User: A tryptophan sits among the short helices and strands of this site on ribosomal protein S8 from Ceraceosorus. Here are the two chains.

Target: MLAHDLCAMIQNGARGRIRSVPLPFTKRALNLSSVLLKHGFLYNVTLGTHEGPSPSSWHQATSDGSRKIWLDIKYTSDQSPVLRQLNVVSKPSKRIFVDEKDLLLLCTGRRAAFVPPFRTGEIGIVDAGEHGWCEAREAIERKWQGELVARAM

Starting binder: MEEYLRIMSENPNKNFSLEEKEEIVDLIVEELIKNGVLSPDTSEEYISDFKGRLFLAIFMGGIDVSSFDKGSREYVKEVIRIAFERVRRR

Backbone model:
């Protein structure tokens, strides 16, 4: 499943005030979920099946199609989603790669790699290859680089 | 509480396939049962639930070992490190 499909599923769930959104059990979905959870956009992430979150059911499932990753969307006291926007950046038609210099520029208010800088409260989601996915400022600290998959705020 | 996450980040566990991570989970649980950290009488349902929770924790880059008895925590960390090394591109 492409990154734009995953972002759409999560965004649609948040806009619809859905408590929990199921994603297919794939490495890309797990990576995206991990970054969002770490940065406070989700209450929780749980493995399960299309019947719901259940780690035991996930483990016992015999079909890849039945396994899901359940994301609990975080909402403020006024019931607005904490994840206000989740937009794909790198697309098959134009892949966006960022090195350390690009990330530094983007995080300090300067455009780079054909994209505008990150806004206040916005994170960049980077696929750092063998290191997995991480947030842009984490990539700078760790001296990693890779594909700028998405941005979330 | 901090002690558990930092050890996981030091392992060369990045970019394992999902299948490799499932294998790592199986190796960890097998060793924990073998050495008595998990009771050999533990139900199959509990083991399945534990494996699901462990898989997600490993993928997220850290395992909260605080749920284990204090005397077992360093052993559990070592079991995890060894499991990753055994699966790493054998």
């Amino acid at each position: 499943m492409l990154a734009h499909d995953l972002c759409a599923m999560i965004q649609n769930g948040a806009r619809g005030r859905i408590r929990s959104v199921p994603l297919p059990f794939t490495k890309r979905a797990l990576n995206l979920s991990s970054v969002l959870l770490k940065h406070g956009f989700l209450y929780n992430v749980t493995l399960g099946t299309h019947e719901g979150p259940s780690p035991s059911s996930w483990h016992q499932a015999t079909s890849d199609g039945s396994r899901k990753i359940w994301l609990d969307i975080k909402y403020t006291s006024d019931q607005s989603p904490v994840l206000r926007q989740l937009n794909v950046v790198s697309k098959p038609s134009k892949r966006i790669f960022v090195d350390e210099k690009d990330l530094l520029l983007l995080c300090t208010g300067r455009r780079a790699a054909f994209v505008p800088p990150f806004r206040t409260g916005e994170i960049g989601i980077v696929d750092a290859g063998e290191h997995g996915w991480c947030e842009a400022r984490e990539a700078i600290e760790r001296k990693w680089q890779g594909e700028l998959v998405a941005r979330a705020m | 509480m901090e002690e558990y996450l930092r050890i996981m980040s030091e392992n060369p566990n990045k970019n394992f396939s999902l299948e490799e991570k499932e294998e790592i989970v199986d190796l960890i649980v097998e060793e924990l049962i073998k050495n008595g950290v998990l009771s050999p009488d533990t139900s199959e349902e509990y083991i399945s639930d534990f494996k699901g929770r462990l898989f997600l924790a490993i993928f997220m880059g850290g395992i909260d070992v605080s749920s284990f008895d204090k005397g077992s925590r360093e052993y559990v960390k070592e079991v995890i490190r060894i499991a990753f090394e055994r699966v790493r591109r054998r």

What kind of evidence is there for how they meet?

Model: Nothing here is measured; every structure and every effect on binding is a model's prediction. That tryptophan is the target's W58, and the 90-residue minibinder meets the site mainly with its first two helices and a loop. Each variant is compared with the working design, initially the starting binder.

User: The binder's E45, in its second helix, hydrogen-bonds to target S56 and Q60. Does E45Y make the binder stickier?

Model: No, it is predicted to be much less sticky, with no reliable bound structure. A bulky phenol may be a poor substitute for a carboxylate that accepts hydrogen bonds from both neighbours.

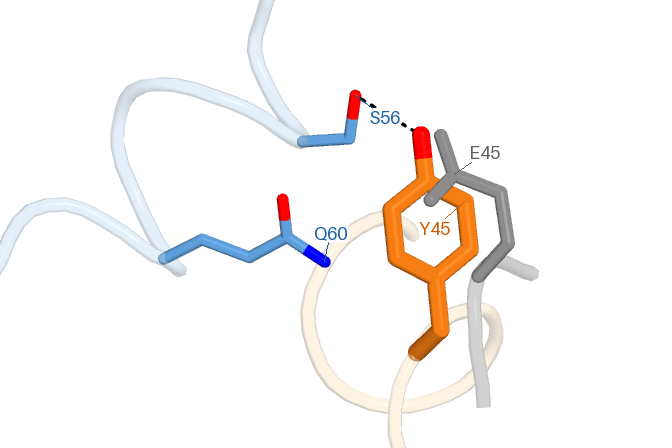
E45Y beside target S56 and Q60, with the old side chain gray, the new one orange and target residues blue. Here and below, any dashes link polar atoms that lie close in one sampled model; only those that persist from model to model count as bonds in the text.

User: Verdict on E45G+S48H+F55A? Besides E45's bonds, binder S48 hydrogen-bonds to target H59 and Q60, and binder F55 rests against target F25, L47 and W58.

Model: Strongly detrimental in the prediction, which finds no convincing placement. Polar bonds and aromatic packing are probably sacrificed together, so no single mutation can be blamed.

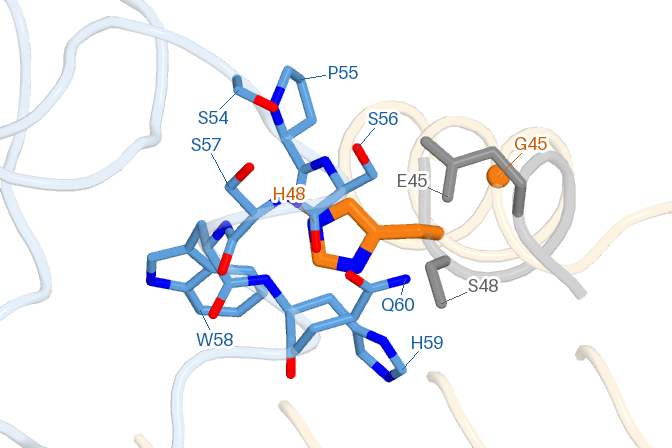
S48H and E45G, overlaid on the earlier pose, near target S56, H59 and Q60.

User: The binder's loop residue N15 lies against target E130, and their backbones share a hydrogen bond. Does the N15D variant bind less well than the working design?

Model: Yes, far less well by prediction, and its position on the target becomes uncertain. An added negative charge beside E130 could be unwelcome in this version of the binder, though no trustworthy structure supports that guess.

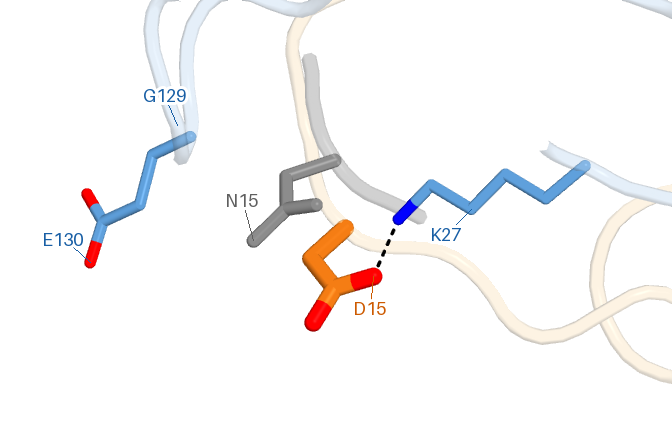
N15D with target K27, G129 and E130.

User: In the binder's second helix, K51 contacts target H59, G52 grazes L47, P55 and W58, and L56 nestles against V45 and L47. Does K51L+G52M+L56F impair binding?

Model: Yes, predicted binding is severely impaired, and no dependable complex emerges. Methionine and phenylalanine add bulk where the helix already lies close to the target, so crowding is plausible, but the mutations are not separated.

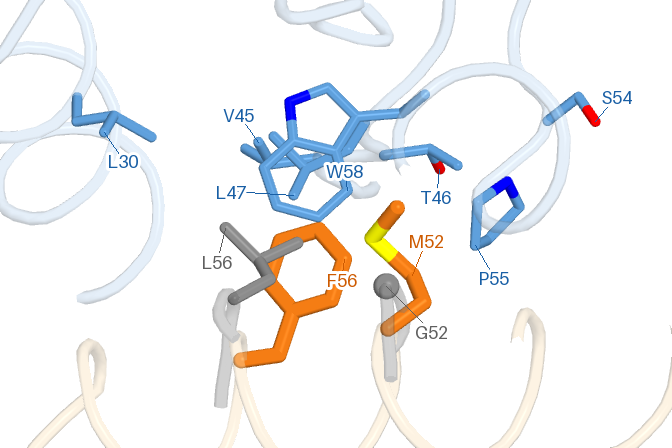
L56F and G52M, superimposed on the earlier pose, near target V45, L47, P55 and W58.

User: Would E22M+L56K+M60I make the binder better? Its E22 leans on target W58 and forms a salt bridge with R67, its L56 covers V45 and L47, and its M60 meets S34 and V45.

Model: Probably not; it looks far worse, and the model cannot place it with confidence. Methionine cannot keep the salt bridge, and lysine brings charge to a greasy patch. Either could contribute, as could the branched isoleucine.

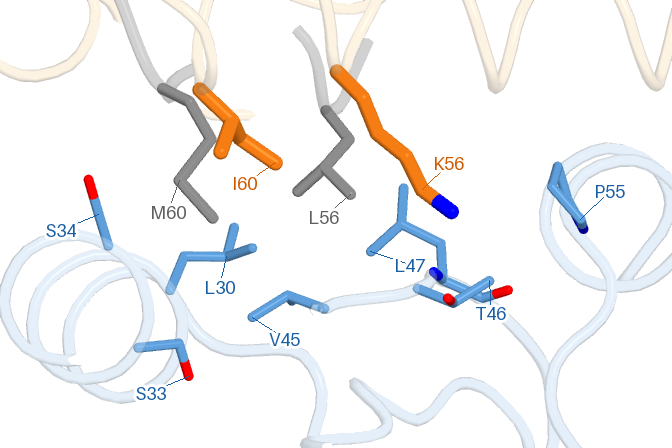
M60I and L56K, set on the earlier pose, near target S34, V45 and L47.

User: K70, in the binder's third helix, has no lasting contact with the target. Does K70E make it stickier?

Model: No, it is expected to be about equally sticky. The glutamate also stays clear of the target, which probably explains why reversing the charge matters so little.

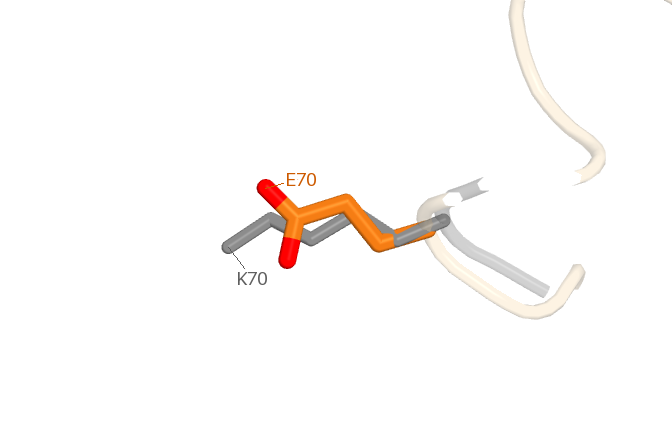
K70E, with no target residue near enough to show.

User: Verdict on L18V+E45K+R53Y? Binder L18, in the first helix, fits against target F25, T26, K27 and L30; E45 bonds to S56 and Q60; and R53 lies on P55.

Model: Heavily detrimental, as modelled. V18 keeps only target F25, while K45 and Y53 merely brush S56 and P55. Binder E22 also leaves W58, and new hydrogen bonds from binder D49 to target S56 apparently fail to compensate. Shorter reach at 18 and lost bonding at 45 are plausible joint causes.

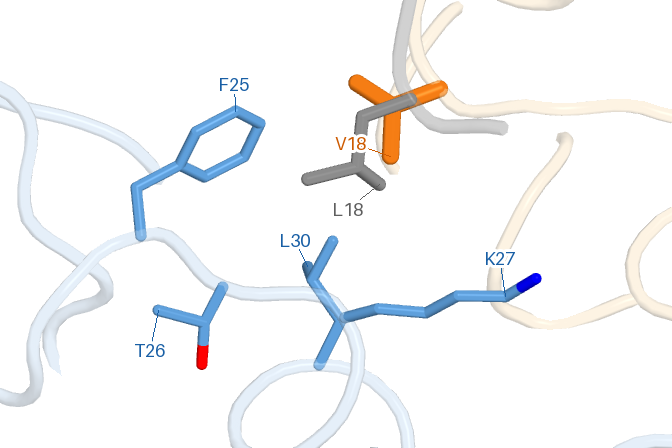
L18V against target F25, T26, K27 and L30.

User: V79, in the binder's third helix, makes no consistent target contact. Does the V79A variant bind less well than the working design?

Model: Yes, much less well in the prediction, with no credible docking. Interface contacts do not explain this; perhaps the valine supports the binder's own fold.

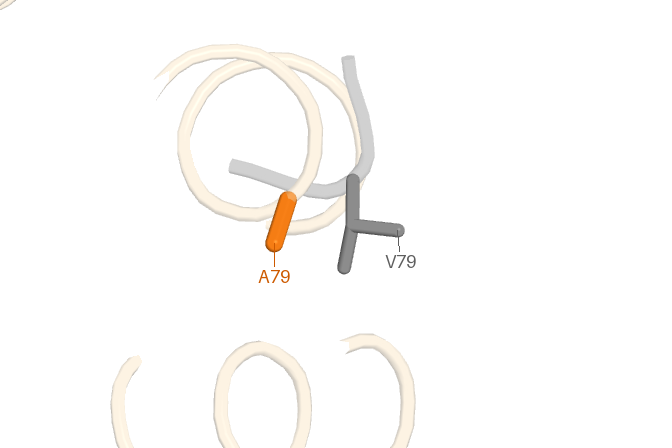
V79A, with no target residue within drawing range.

User: The binder's E2 and S9 lie in loops and G62 in its second strand, none steadily touching the target. Does E2R+S9E+G62A impair binding?

Model: No, it improves predicted binding, and this becomes the working design. None of the new residues holds a steady target contact either, so the reason is unclear. Altered surface charge or a firmer fold might help, but no one mutation earns the credit.

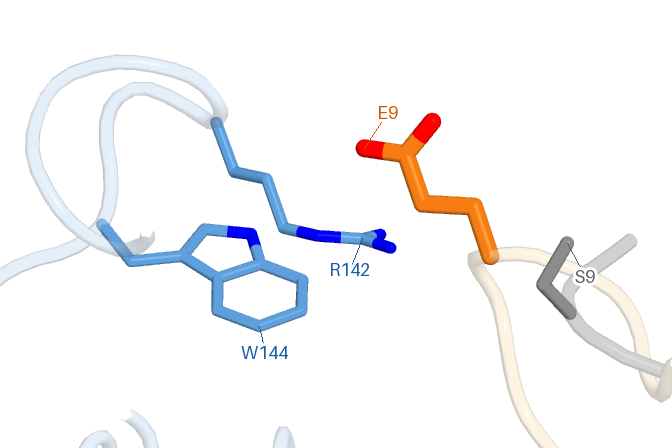
S9E with target R142 and W144.

User: Would F55V make this binder better? Its F55 sits against target F25, L47 and W58.

Model: Probably not; the prediction is far worse. Valine reaches only W58. Binder L18 picks up W58 but loses target K27, and binder E22 slips off W58. This lone mutation suggests that a large ring is needed to span the hydrophobic patch.

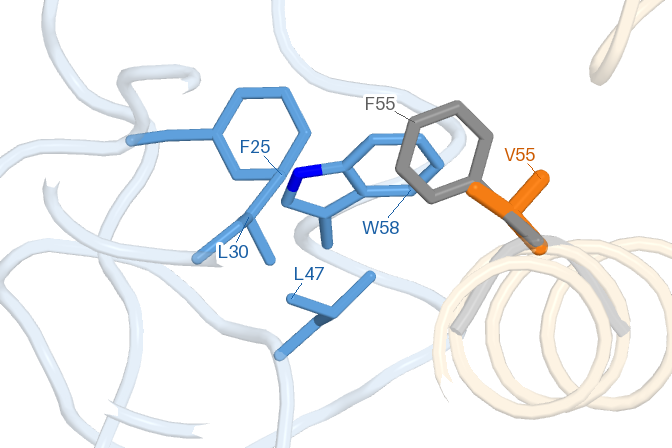
F55V among target F25, L30, L47 and W58.

User: P12, in a binder loop, has no regular contact with the target. Does P12G make the binder stickier?

Model: Yes, it is predicted to be stickier, and P12G joins the working design. Glycine adds no stable contact. Releasing proline's backbone constraint may let the loop settle more comfortably, though the contacts cannot confirm it.

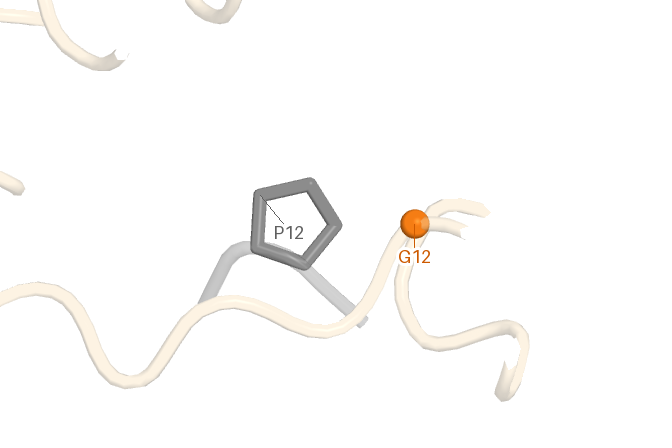
P12G, with the old binder overlaid on the new pose and no target residue close enough to appear.

User: Verdict on F16V+E22D+D49S? Binder F16 now just skims target K27, E22 engages W58 and R67, and D49 lightly touches P55 and S56.

Model: Very detrimental, according to the model. S49 settles against target S56, but V16 and D22 have no steady partners, and binder L18 loses target F25. Aspartate may be too short to reach R67, although the other mutations could share the blame.

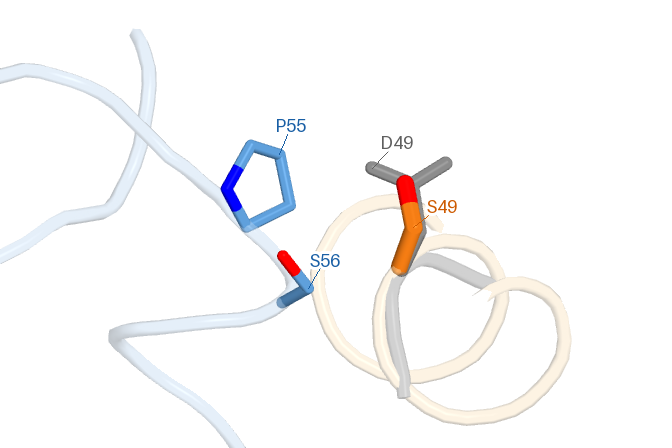
D49S next to target P55 and S56.

User: In the current working design, N15 rests against target E130. Does an N15D variant of this design bind less well?

Model: No, it is predicted to bind just as well, and is not adopted. D15 only grazes E130. The earlier penalty therefore seems to depend on the rest of the binder, possibly its loop shape, rather than on an unavoidable charge clash.

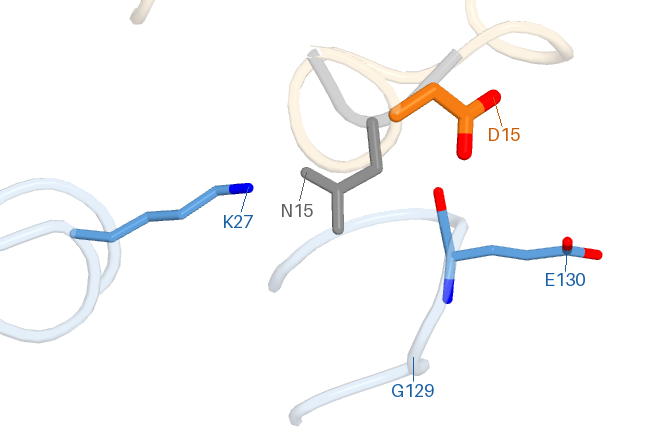
N15D in the updated binder, near target K27, G129 and E130.

User: The binder's I82, in the third helix, has no persistent target partner. Does I82K impair binding?

Model: No; computed binding is left intact. K82 stays off the target as well. A close approach between two positive charges, binder K21 and target K27, disappears without evident benefit, and the working design keeps I82.

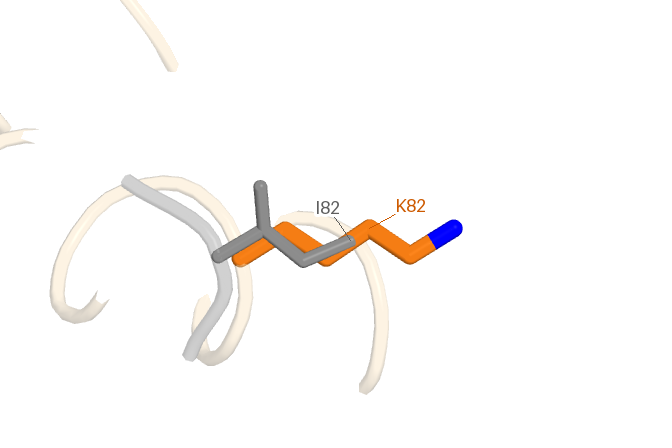
I82K, too far from the target for any of its residues to be drawn.

User: Would F16K+E22Y+K51D make the binder better? Its F16 brushes target K27, its E22 contacts W58 and R67, and its K51 lies along H59.

Model: Probably not; it looks much worse, without a reliable modelled complex. Tyrosine forfeits the salt bridge, K16 could repel target K27, and D51 may fall short of H59. Their separate effects are unknown.

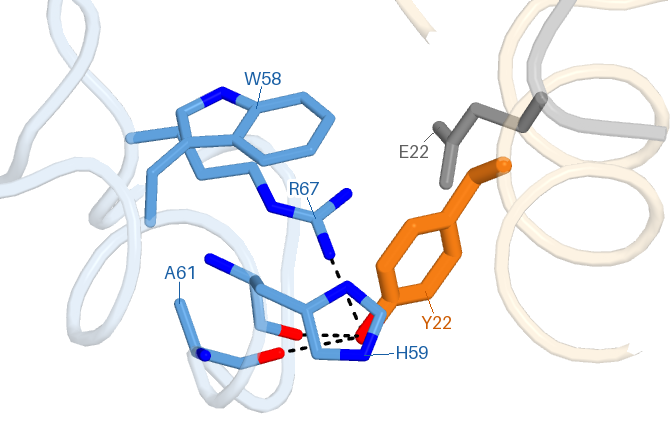
E22Y near target W58, H59 and R67.

User: Does N15K+F55S+M60T make the binder stickier? Its N15 touches target E130, its F55 spans F25, L47 and W58, and its M60 contacts S34 and V45.

Model: No, it is expected to be far less sticky, and no well-defined binding mode appears. Small polar residues at 55 and 60 would strip away hydrophobic packing. That fits the F55V result, but this combination isolates nothing.

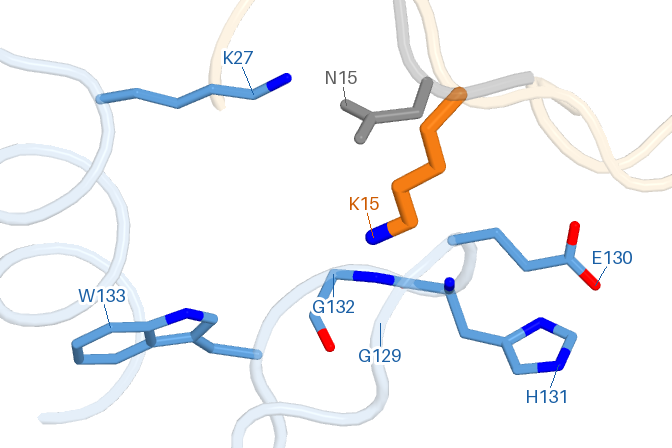
N15K, placed on the earlier pose, near target K27, E130 and H131.

User: Verdict on R6H+N15D+R88K? Binder R6, in the first strand, and R88, in the third helix, lack steady target contacts, while N15 sits against target E130.

Model: Neutral in the prediction, so the working design stands. H6 and K88 remain uninvolved. D15 forms a salt bridge with target K27, bonds backbone to backbone with E130, and contacts H131 and G132. Binder L18 loses target L30, however, which may offset those gains.

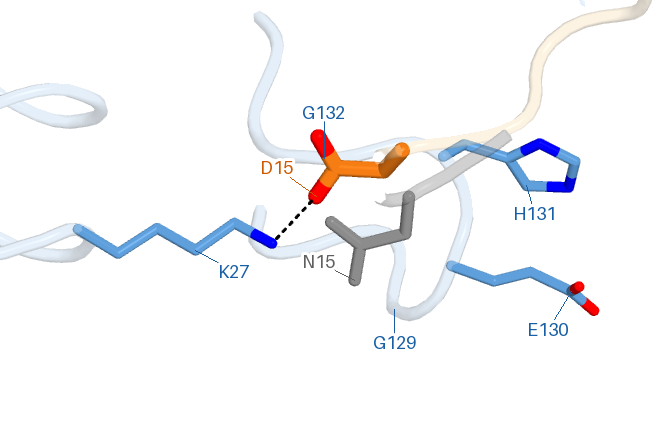
N15D with target K27, E130, H131 and G132.

User: The binder's loop residue F16 makes only glancing contact with target K27. Does the F16L variant bind less well than the working design?

Model: No, just as well by prediction, and it is not carried forward. L16 hydrogen-bonds to K27 through its backbone, as F16 does in the starting binder, so the aromatic ring seems dispensable.

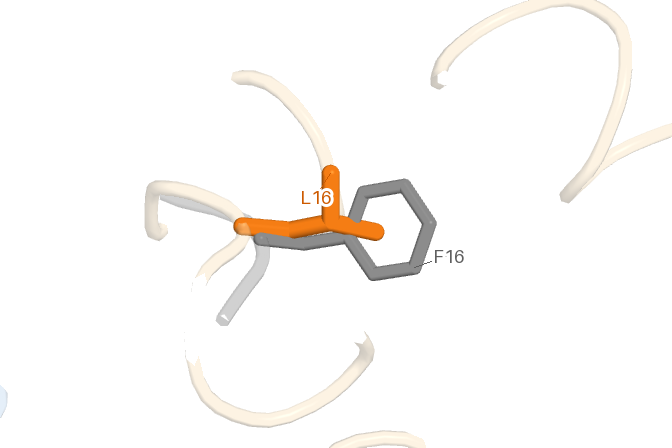
F16L, with no target residue drawn nearby.

User: Which design comes out best overall?

Model: The one carrying E2R+S9E+P12G+G62A. It is predicted to bind far better than the start, with a confidently modelled interface that includes a salt bridge from its unmutated E10 to target R142.

Its sequence: MREYLRIMEENGNKNFSLEEKEEIVDLIVEELIKNGVLSPDTSEEYISDFKGRLFLAIFMGAIDVSSFDKGSREYVKEVIRIAFERVRRR

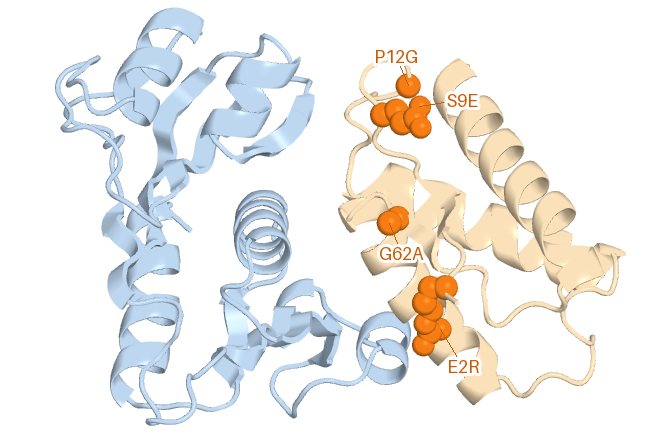
The final complex, target pale blue and binder pale orange, with side chains that differ from the start as orange spheres.

User: What does this target want from a binder?

Model: The predictions favor a hydrophobic centre with a polar rim. At the centre, they favor a large aromatic at binder position 55, bridging target F25, L47 and W58. Around it, binder L18 covers target F25 through K27 and L30, L56 covers V45 and L47, F59 meets L30 and N31, and M60 meets S34 and V45.

At the rim, they favor binder glutamates at 22, reaching target R67, and at 45, bonding to S56, plus a serine at 48 for H59 and Q60. Single mutations support F55 and E45; the case for the others rests on combined mutations or contacts alone.

The predicted gains come from positions without steady target contact, including glycine at binder 12, yet such positions are not all free to change, as V79A shows. The predictions argue against shrinking F55 or V79 and against tyrosine at 45, and more tentatively against losing the R67 salt bridge or bringing charge or extra bulk into the hydrophobic centre.